Notes on a nanobody against a Caudoviricetes tail-completion protein

The target was a tail-completion protein from an unclassified member of the Caudoviricetes, the tailed bacteriophages, and the sequence used may be a single domain of it. The binder was a nanobody, a single antibody domain that reaches its target mainly through three loops, CDR1, CDR2 and CDR3. Residues were numbered sequentially along each chain.

The target sequence was: MIEIDLKNDLESSMGMNAYPIKIPQNAAYPAIVYKEISNGRNDDSNLDSSNLRNKYYEIVIVTPDSELVITKKNELIEKYEGFSGTMGETDIFISRIESSVPTFDNAQQNFEYNITIKFTENI

The starting nanobody was: EVQLLESGGGLVQPGGSLRLSCAASGRLFSAYIMAWFRQAPGKERELVSEITIGGSTKYADSVKGRFTISRDNSKNTLYLQMNSLKPEDTAVYYCNARIYKNGEQVNYWGQGTLVTVSS

Modelled complex:
């Protein structure tokens, strides 16, 4: 499943824990949270007759260290922009960075980089 | 870029202990996944232990329960506490720092420190 394979790929490459949907209350930083999201357009209709499927993921890097969050955002972009190959058991035809947006969580005093990635999967 | 310098190796009797240190220079040590590798004479280099930027650790089966990896980001230093040393732990121990850069993993290596476990 791409969700499990993405978790493992993020953890091994970025060197920090990755959590689905939300970061647990007592988790150590730095951390990644990721979730599947819908594109406002349905790109899957353009792939109905193929073995290709698009999935969009929001991936957020979270840490109180501003220099670290920027460093790790750049690493993540370099890893996934134009990636083609095997991610665990998931075969990625191509992945693309769709957006990257910094924010700051005043309540937790954390810097965040929100990266949206389109994964085009061979199924 | 990071430069790595190991220290703390030496001659020790079986059952003894040593603490290895790896001093890192360069920016943002906290962004690197750190590891210890070792290479015994005539053998391939093998992973001994790894510590992530968030502090999660893993160990080769042959050293579990005897060795402890740790890092101190305020001192840019990686450590390996080696207890209950055996003759088969004799090797050159290498510090490794790993980061993703320019679309690929990049590894930096120290020059190594010799650990000899002998009666």
């Amino acid at each position: 499943m791409i969700e499990i394979d993405l978790k493992n790929d993020l953890e091994s490459s970025m060197g920090m824990n990755a959590y689905p949907i939300k970061i647990p209350q007592n988790a150590a930083y730095p951390a990644i949270v990721y979730k599947e999201i819908s594109n406002g357009r349905n790109d899957d209709s353009n792939l109905d007759s193929s073995n290709l499927r698009n999935k969009y993921y929001e991936i957020v890097i979270v840490t109180p260290d501003s220099e670290l969050v920027i460093t790790k955002k750049n690493e993540l972009i370099e890893k996934y922009e134009g990636f083609s190959g095997t991610m665990g058991e998931t075969d990625i035809f191509i992945s693309r960075i769709e957006s990257s947006v910094p924010t700051f969580d005043n309540a937790q005093q954390n810097f965040e980089y929100n990266i949206t990635i389109k994964f085009t999967e061979n199924i | 870029e990071v430069q790595l310098l190991e220290s703390g190796g030496g001659l020790v009797q079986p059952g003894g202990s040593l603490r290895l240190s790896c001093a890192a220079s360069g920016r943002l040590f906290s962004a690197y996944i750190m590891a210890w590798f070792r290479q015994a004479p005539g053998k391939e280099r093998e992973l001994v232990s790894e510590i992530t930027i968030g502090g999660s650790t893993k160990y080769a089966d042959s050293v579990k329960g005897r060795f402890t990896i740790s890092r101190d980001n305020s001192k840019n230093t990686l450590y390996l506490q080696m207890n209950s040393l055996k003759p088969e732990d004799t090797a050159v121990y290498y510090c490794n720092a790993r980061i993703y850069k320019n679309g690929e993993q990049v590894n930096y290596w120290g020059q190594g420190t010799l650990v000899t476990v002998s009666s």

The site combined a helical stretch of the target, from Glu67 to Lys79, with nearby loops around Gly15 and Pro30. The helix offered acidic residues (Glu67, Glu75, Glu78) as well as basic ones (Lys72, Lys79), while the loops offered small and greasy surfaces. In the starting model, the binder's CDR1 and CDR3 met the helix, and its CDR2 lay over the loops, with Ile53 also reaching Lys72. Substitutions were tried one after another, each on the running best, and kept only if the predicted binding improved. Every effect described here was computed, as a structure prediction model's rating of the interface, and none has been confirmed by experiment.

The first round tested I33R in CDR1. The binder's Ile33 was a greasy side chain packed against the target's Gly15. In the I33R variant, the predicted interaction with the target was weakened, and Ile33 stayed. The model did not settle on a dependable placement for the new side chain, so no new contacts could be read. A likely reason is that a long, charged group suited this spot beside a small glycine less well than a compact, greasy one.

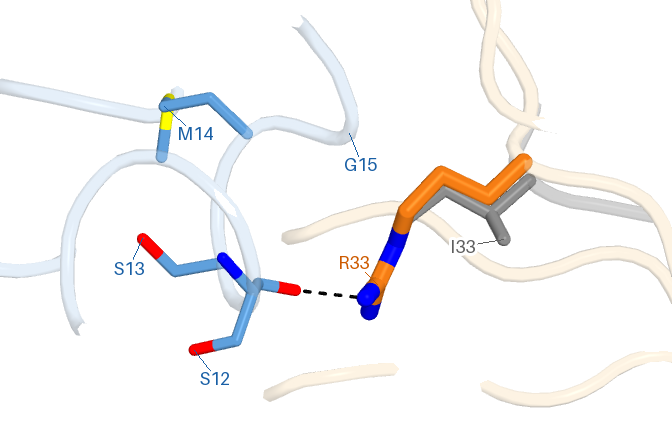
Close-up of I33R, with the old side chain in gray, the new one in orange and target residues Ser12, Ser13, Met14 and Gly15 in blue. Here and below, any dashes link polar atoms that lie close in one sampled model; the text counts only contacts that most of the models share.

The next round moved to CDR3 with N102K. The binder's Asn102 used its backbone, not its side chain, to hydrogen bond to the target's Glu78. Scoring N102K suggested unchanged predicted binding, so the running best kept Asn102. The lysine made the same backbone hydrogen bond, and no salt bridge to Glu78 appeared despite the opposite charges. Since the backbone did the work, the identity of the side chain probably mattered little here.

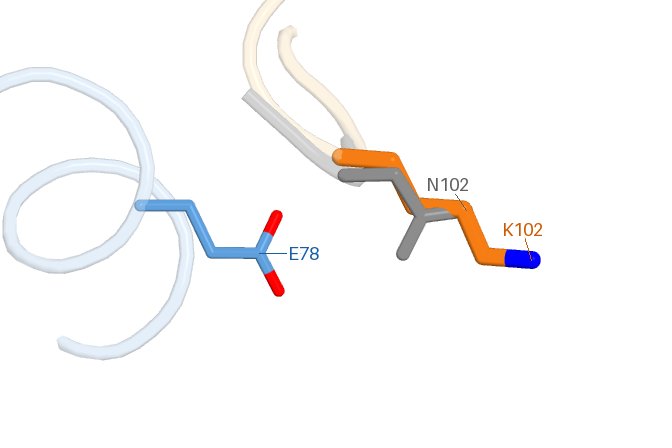
Close-up of N102K beside target residue Glu78.

Then came T52L in CDR2. The binder's Thr52 packed on the target's Gly15, next to the contact made by Ile33. As long as T52L was included, the binder was predicted to track the running best closely, and Thr52 was retained. Leu52 packed on Gly15 just as the threonine had. Extra greasy bulk apparently found nothing more to hold on to.

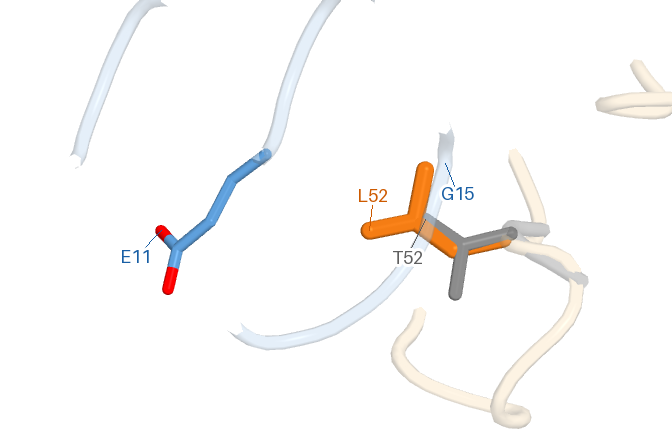
Close-up of T52L with target residues Glu11 and Gly15.

The following round stayed in CDR2 with I53F. The binder's Ile53 was among the busiest residues in the interface: its backbone paired with the backbone of the target's Gly15, and its side chain packed on Met16, Pro30 and Lys72. With I53F, predicted binding weakened by a large margin, and the substitution was dropped. No reliable placement emerged for the phenylalanine. It is greasy too, so size is the likelier problem: a bulky aromatic ring may not have fitted where isoleucine did.

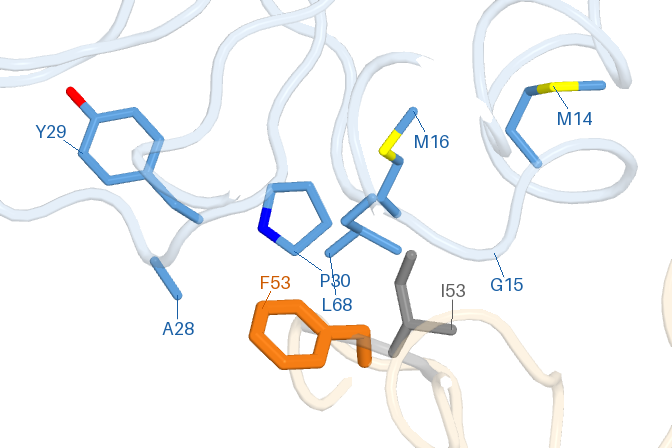
Close-up of I53F with target residues Met14, Gly15, Met16, Ala28, Tyr29, Pro30 and Leu68.

Back in CDR3, the substitution was Y100D. The binder's Tyr100 lay along the target's helix, packing on Glu75 and Lys79 and hydrogen bonding to Glu75 through its backbone. What was modeled in this case was Y100D, and it appeared to impair predicted binding, so Tyr100 remained. The aspartate had no trustworthy position in the model. It gave up a broad aromatic surface and brought a negative charge close to the target's acidic Glu75, either of which could plausibly have hurt.

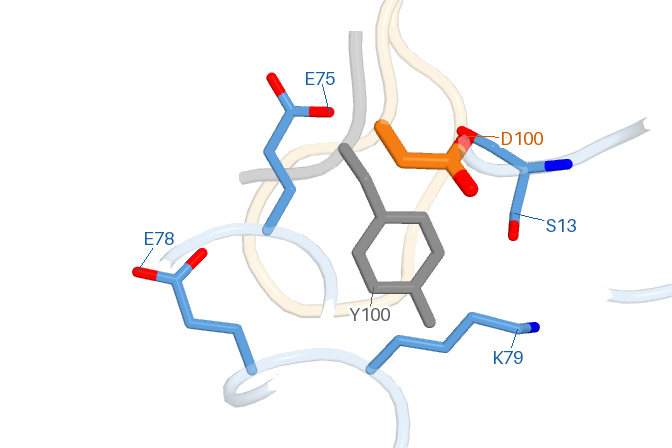
Close-up of Y100D with target residues Ser13, Glu75, Glu78 and Lys79.

L28F came next, in CDR1. The binder's Leu28 packed on Glu67 and Thr71 of the target's helix. In the L28F variant, the predicted interaction was weakened, and the running best was unchanged. Again the model gave no firm placement for the new residue. Both side chains are greasy, so the larger, flatter ring was perhaps a poorer match for this stretch of helix.

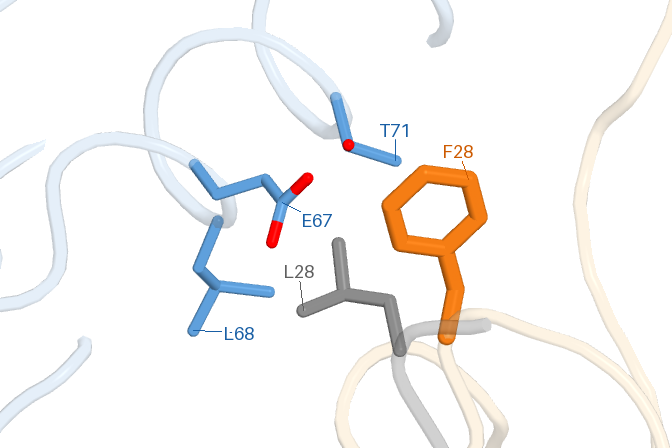
Close-up of L28F with target residues Glu67, Leu68 and Thr71.

The round after that tried G54L in CDR2. The binder's Gly54 has no side chain, and its backbone hydrogen bonded to the backbone of the target's Gly15. Scoring G54L suggested poorer predicted binding, and the glycine was kept. The leucine could not be placed with confidence, so the fate of the backbone contact is unknown. The probable cause is bulk, added where two glycines had met closely.

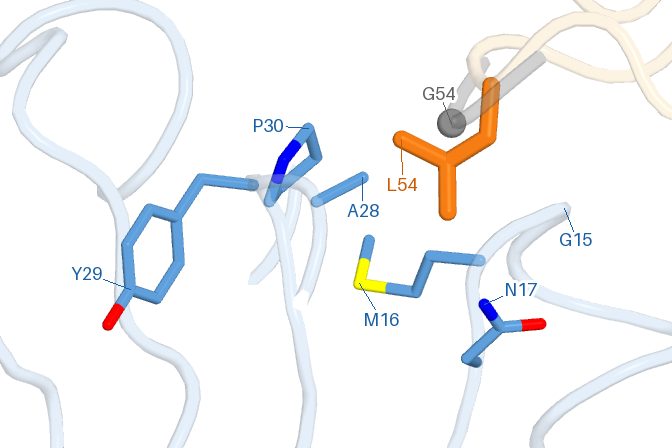
Close-up of G54L with target residues Gly15, Met16, Asn17, Ala28, Tyr29 and Pro30.

Position 33 was then revisited from the opposite direction, with I33A. The binder's Ile33 still packed on the target's Gly15, and alanine would keep the greasy character while removing most of the size. As long as I33A was included, the binder was predicted to underperform the running best, so Ile33 stayed once more. The model was unsure of the new arrangement. Alanine was probably too small to cover the surface that isoleucine had covered.

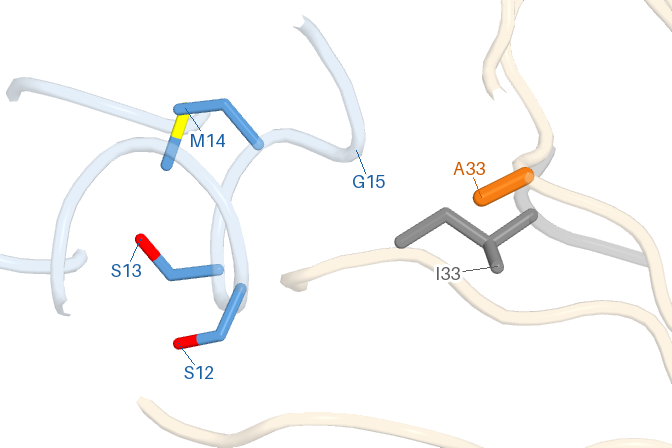
Close-up of I33A with target residues Ser12, Ser13, Met14 and Gly15.

S30A followed, also in CDR1. The binder's Ser30 sat at the edge of the interface, making only slight contact with the target's Asp65 and Leu68. With S30A, predicted binding held steady, and the serine was retained. Ala30 kept a faint touch on Leu68 and lost the one on Asp65. So marginal a contact probably had little to contribute in either form.

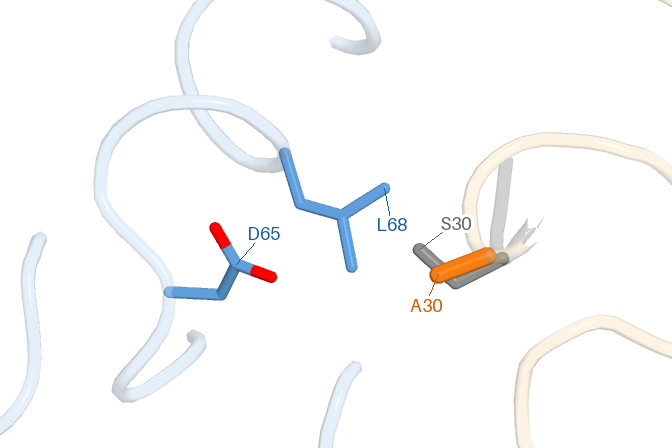
Close-up of S30A with target residues Asp65 and Leu68.

In CDR3, the substitution was I99R. The binder's Ile99 packed on the target's Glu75, a greasy side chain set against an acidic one. What was modeled in this case was I99R, and it appeared to enhance predicted binding, so Arg99 joined the running best. The arginine still packed on Glu75 and added a salt bridge to it, while Thr52 lost its packing on Gly15 elsewhere. The natural inference is that a positive charge answered the glutamate in a way isoleucine could not.

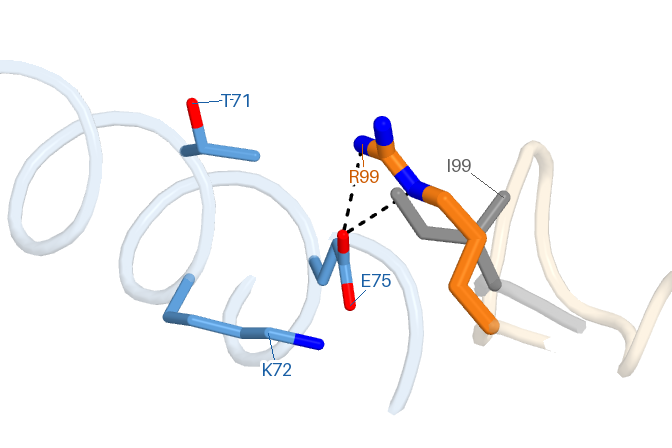
Close-up of I99R with target residues Thr71, Lys72 and Glu75.

Another charged pair was examined with R27N in CDR1. The binder's Arg27 formed a salt bridge with the target's Glu67. In the R27N variant, the predicted interaction was preserved, and Arg27 stayed in the running best. The asparagine made no steady contact with the target at all. This salt bridge therefore seemed to add little to the prediction, a reminder that a contact visible in a model is not always one that counts.

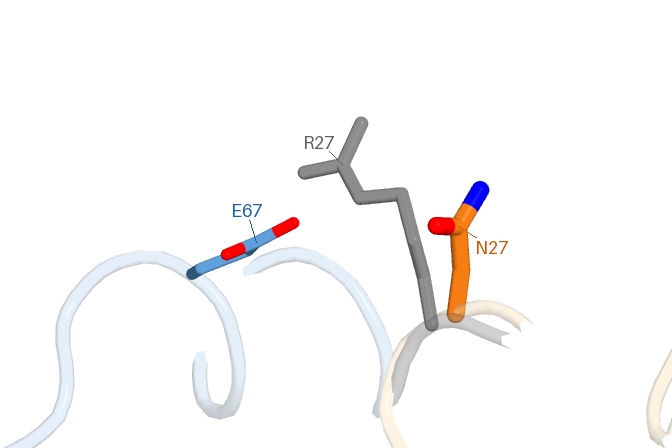
Close-up of R27N with target residue Glu67.

The new arginine was tested next, with R99M. In the running best, the binder's Arg99 both packed on the target's Glu75 and formed a salt bridge with it; methionine is also long, but uncharged. Scoring R99M suggested poorer predicted binding, and Arg99 was kept. Met99 still packed on Glu75, Thr52 packed on Gly15 again, and Tyr100 showed packing and a backbone hydrogen bond to Glu75. Those gains did not make up the difference, which points to the lost charge.

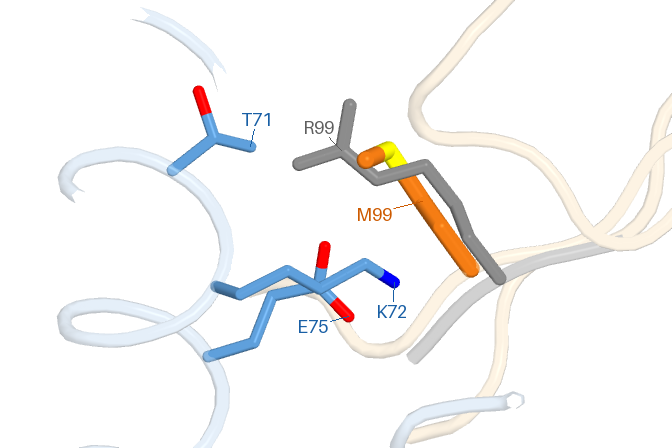
Close-up of R99M with target residues Thr71, Lys72 and Glu75.

Position 53 returned with I53L, a change of shape at nearly constant size and greasiness. The binder's Ile53 still paired with the backbone of the target's Gly15 and packed on Met16, Pro30 and Lys72. As long as I53L was included, the binder was predicted to outbind the running best, and Leu53 was carried forward. It kept the backbone pairing and the packing on Pro30 and Lys72, and traded Met16 for Gly15, while Thr52 regained its own packing on Gly15. These shifts are small and do not fully explain the gain; leucine's different branching may simply have fitted better.

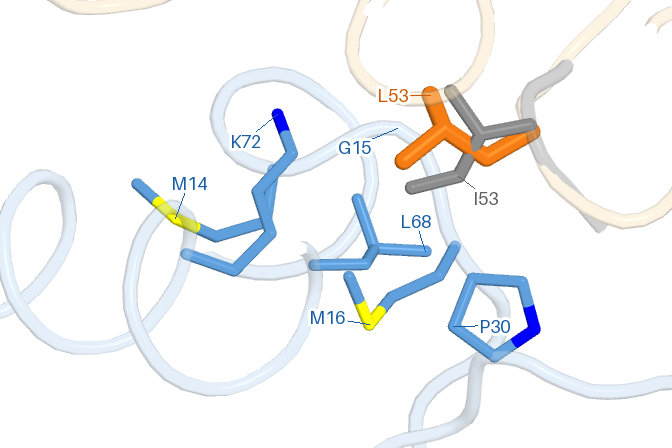
Close-up of I53L with target residues Met14, Gly15, Met16, Pro30, Leu68 and Lys72.

Next door, the substitution was T52N. The binder's Thr52 packed on the target's Gly15, with the target's Asn17 close by. With T52N, predicted binding improved, and Asn52 entered the running best. It kept the packing on Gly15 and gained a hydrogen bond to Asn17. That polar contact is the likeliest source of the gain, since leucine at this position had packed on Gly15 without any benefit.

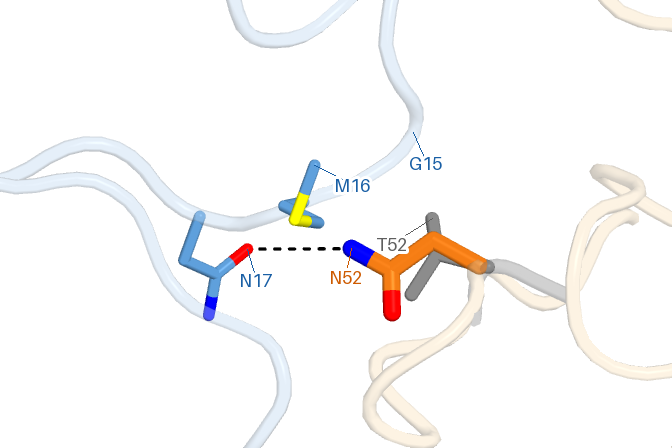
Close-up of T52N with target residues Gly15, Met16 and Asn17.

E104K, in CDR3, reversed a charge. The binder's Glu104 had no steady contact with the target. What was modeled in this case was E104K, and it appeared to leave predicted binding unaffected, so Glu104 was retained. Lys104 made no steady contact either. With nothing of the target within reach, the change of charge probably had little to act on.

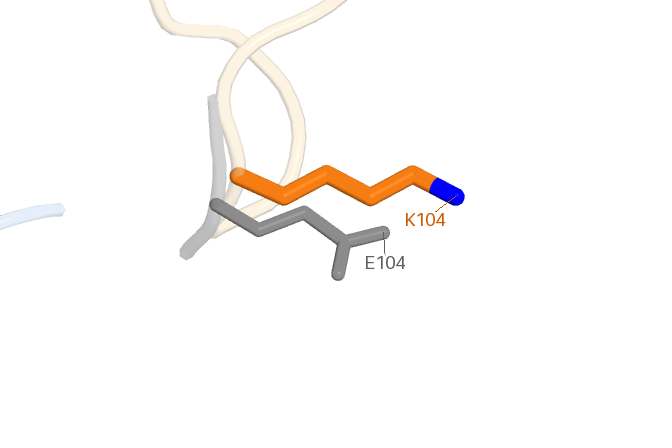
Close-up of E104K, where no target residue is close enough to be drawn.

The overall best was therefore the starting nanobody with I99R, I53L and T52N, and it was predicted to bind far better than the start.

The final sequence was: EVQLLESGGGLVQPGGSLRLSCAASGRLFSAYIMAWFRQAPGKERELVSEINLGGSTKYADSVKGRFTISRDNSKNTLYLQMNSLKPEDTAVYYCNARRYKNGEQVNYWGQGTLVTVSS

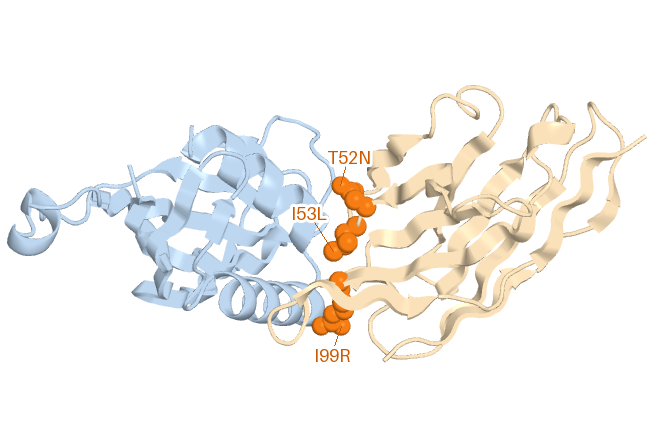
The whole final complex, with the target in pale blue, the binder in pale orange and the side chains that differ from the start as orange spheres.

What does this target want from a binder? Around its Gly15, the predictions favored close, well-sized contact: isoleucine at binder position 33, where both arginine and alanine did worse, and glycine at 54, where leucine did worse. Position 53 called for a greasy side chain of moderate size, with leucine ahead of isoleucine and phenylalanine far behind. Position 52 gained from asparagine, which could reach the target's Asn17, but not from leucine.

Along the helix, the predictions favored a positive charge at position 99 facing Glu75, leucine rather than phenylalanine at 28, and tyrosine rather than aspartate at 100. Charge was no general remedy, though: the salt bridge from Arg27 to Glu67 could be lost at little predicted cost. Positions 30, 102 and 104 tolerated the single substitution tried at each, so they may be free for other purposes. What to avoid, on this evidence, is an oversized side chain at 28, 53 or 54, a charged or undersized one at 33, and a negative charge at 100.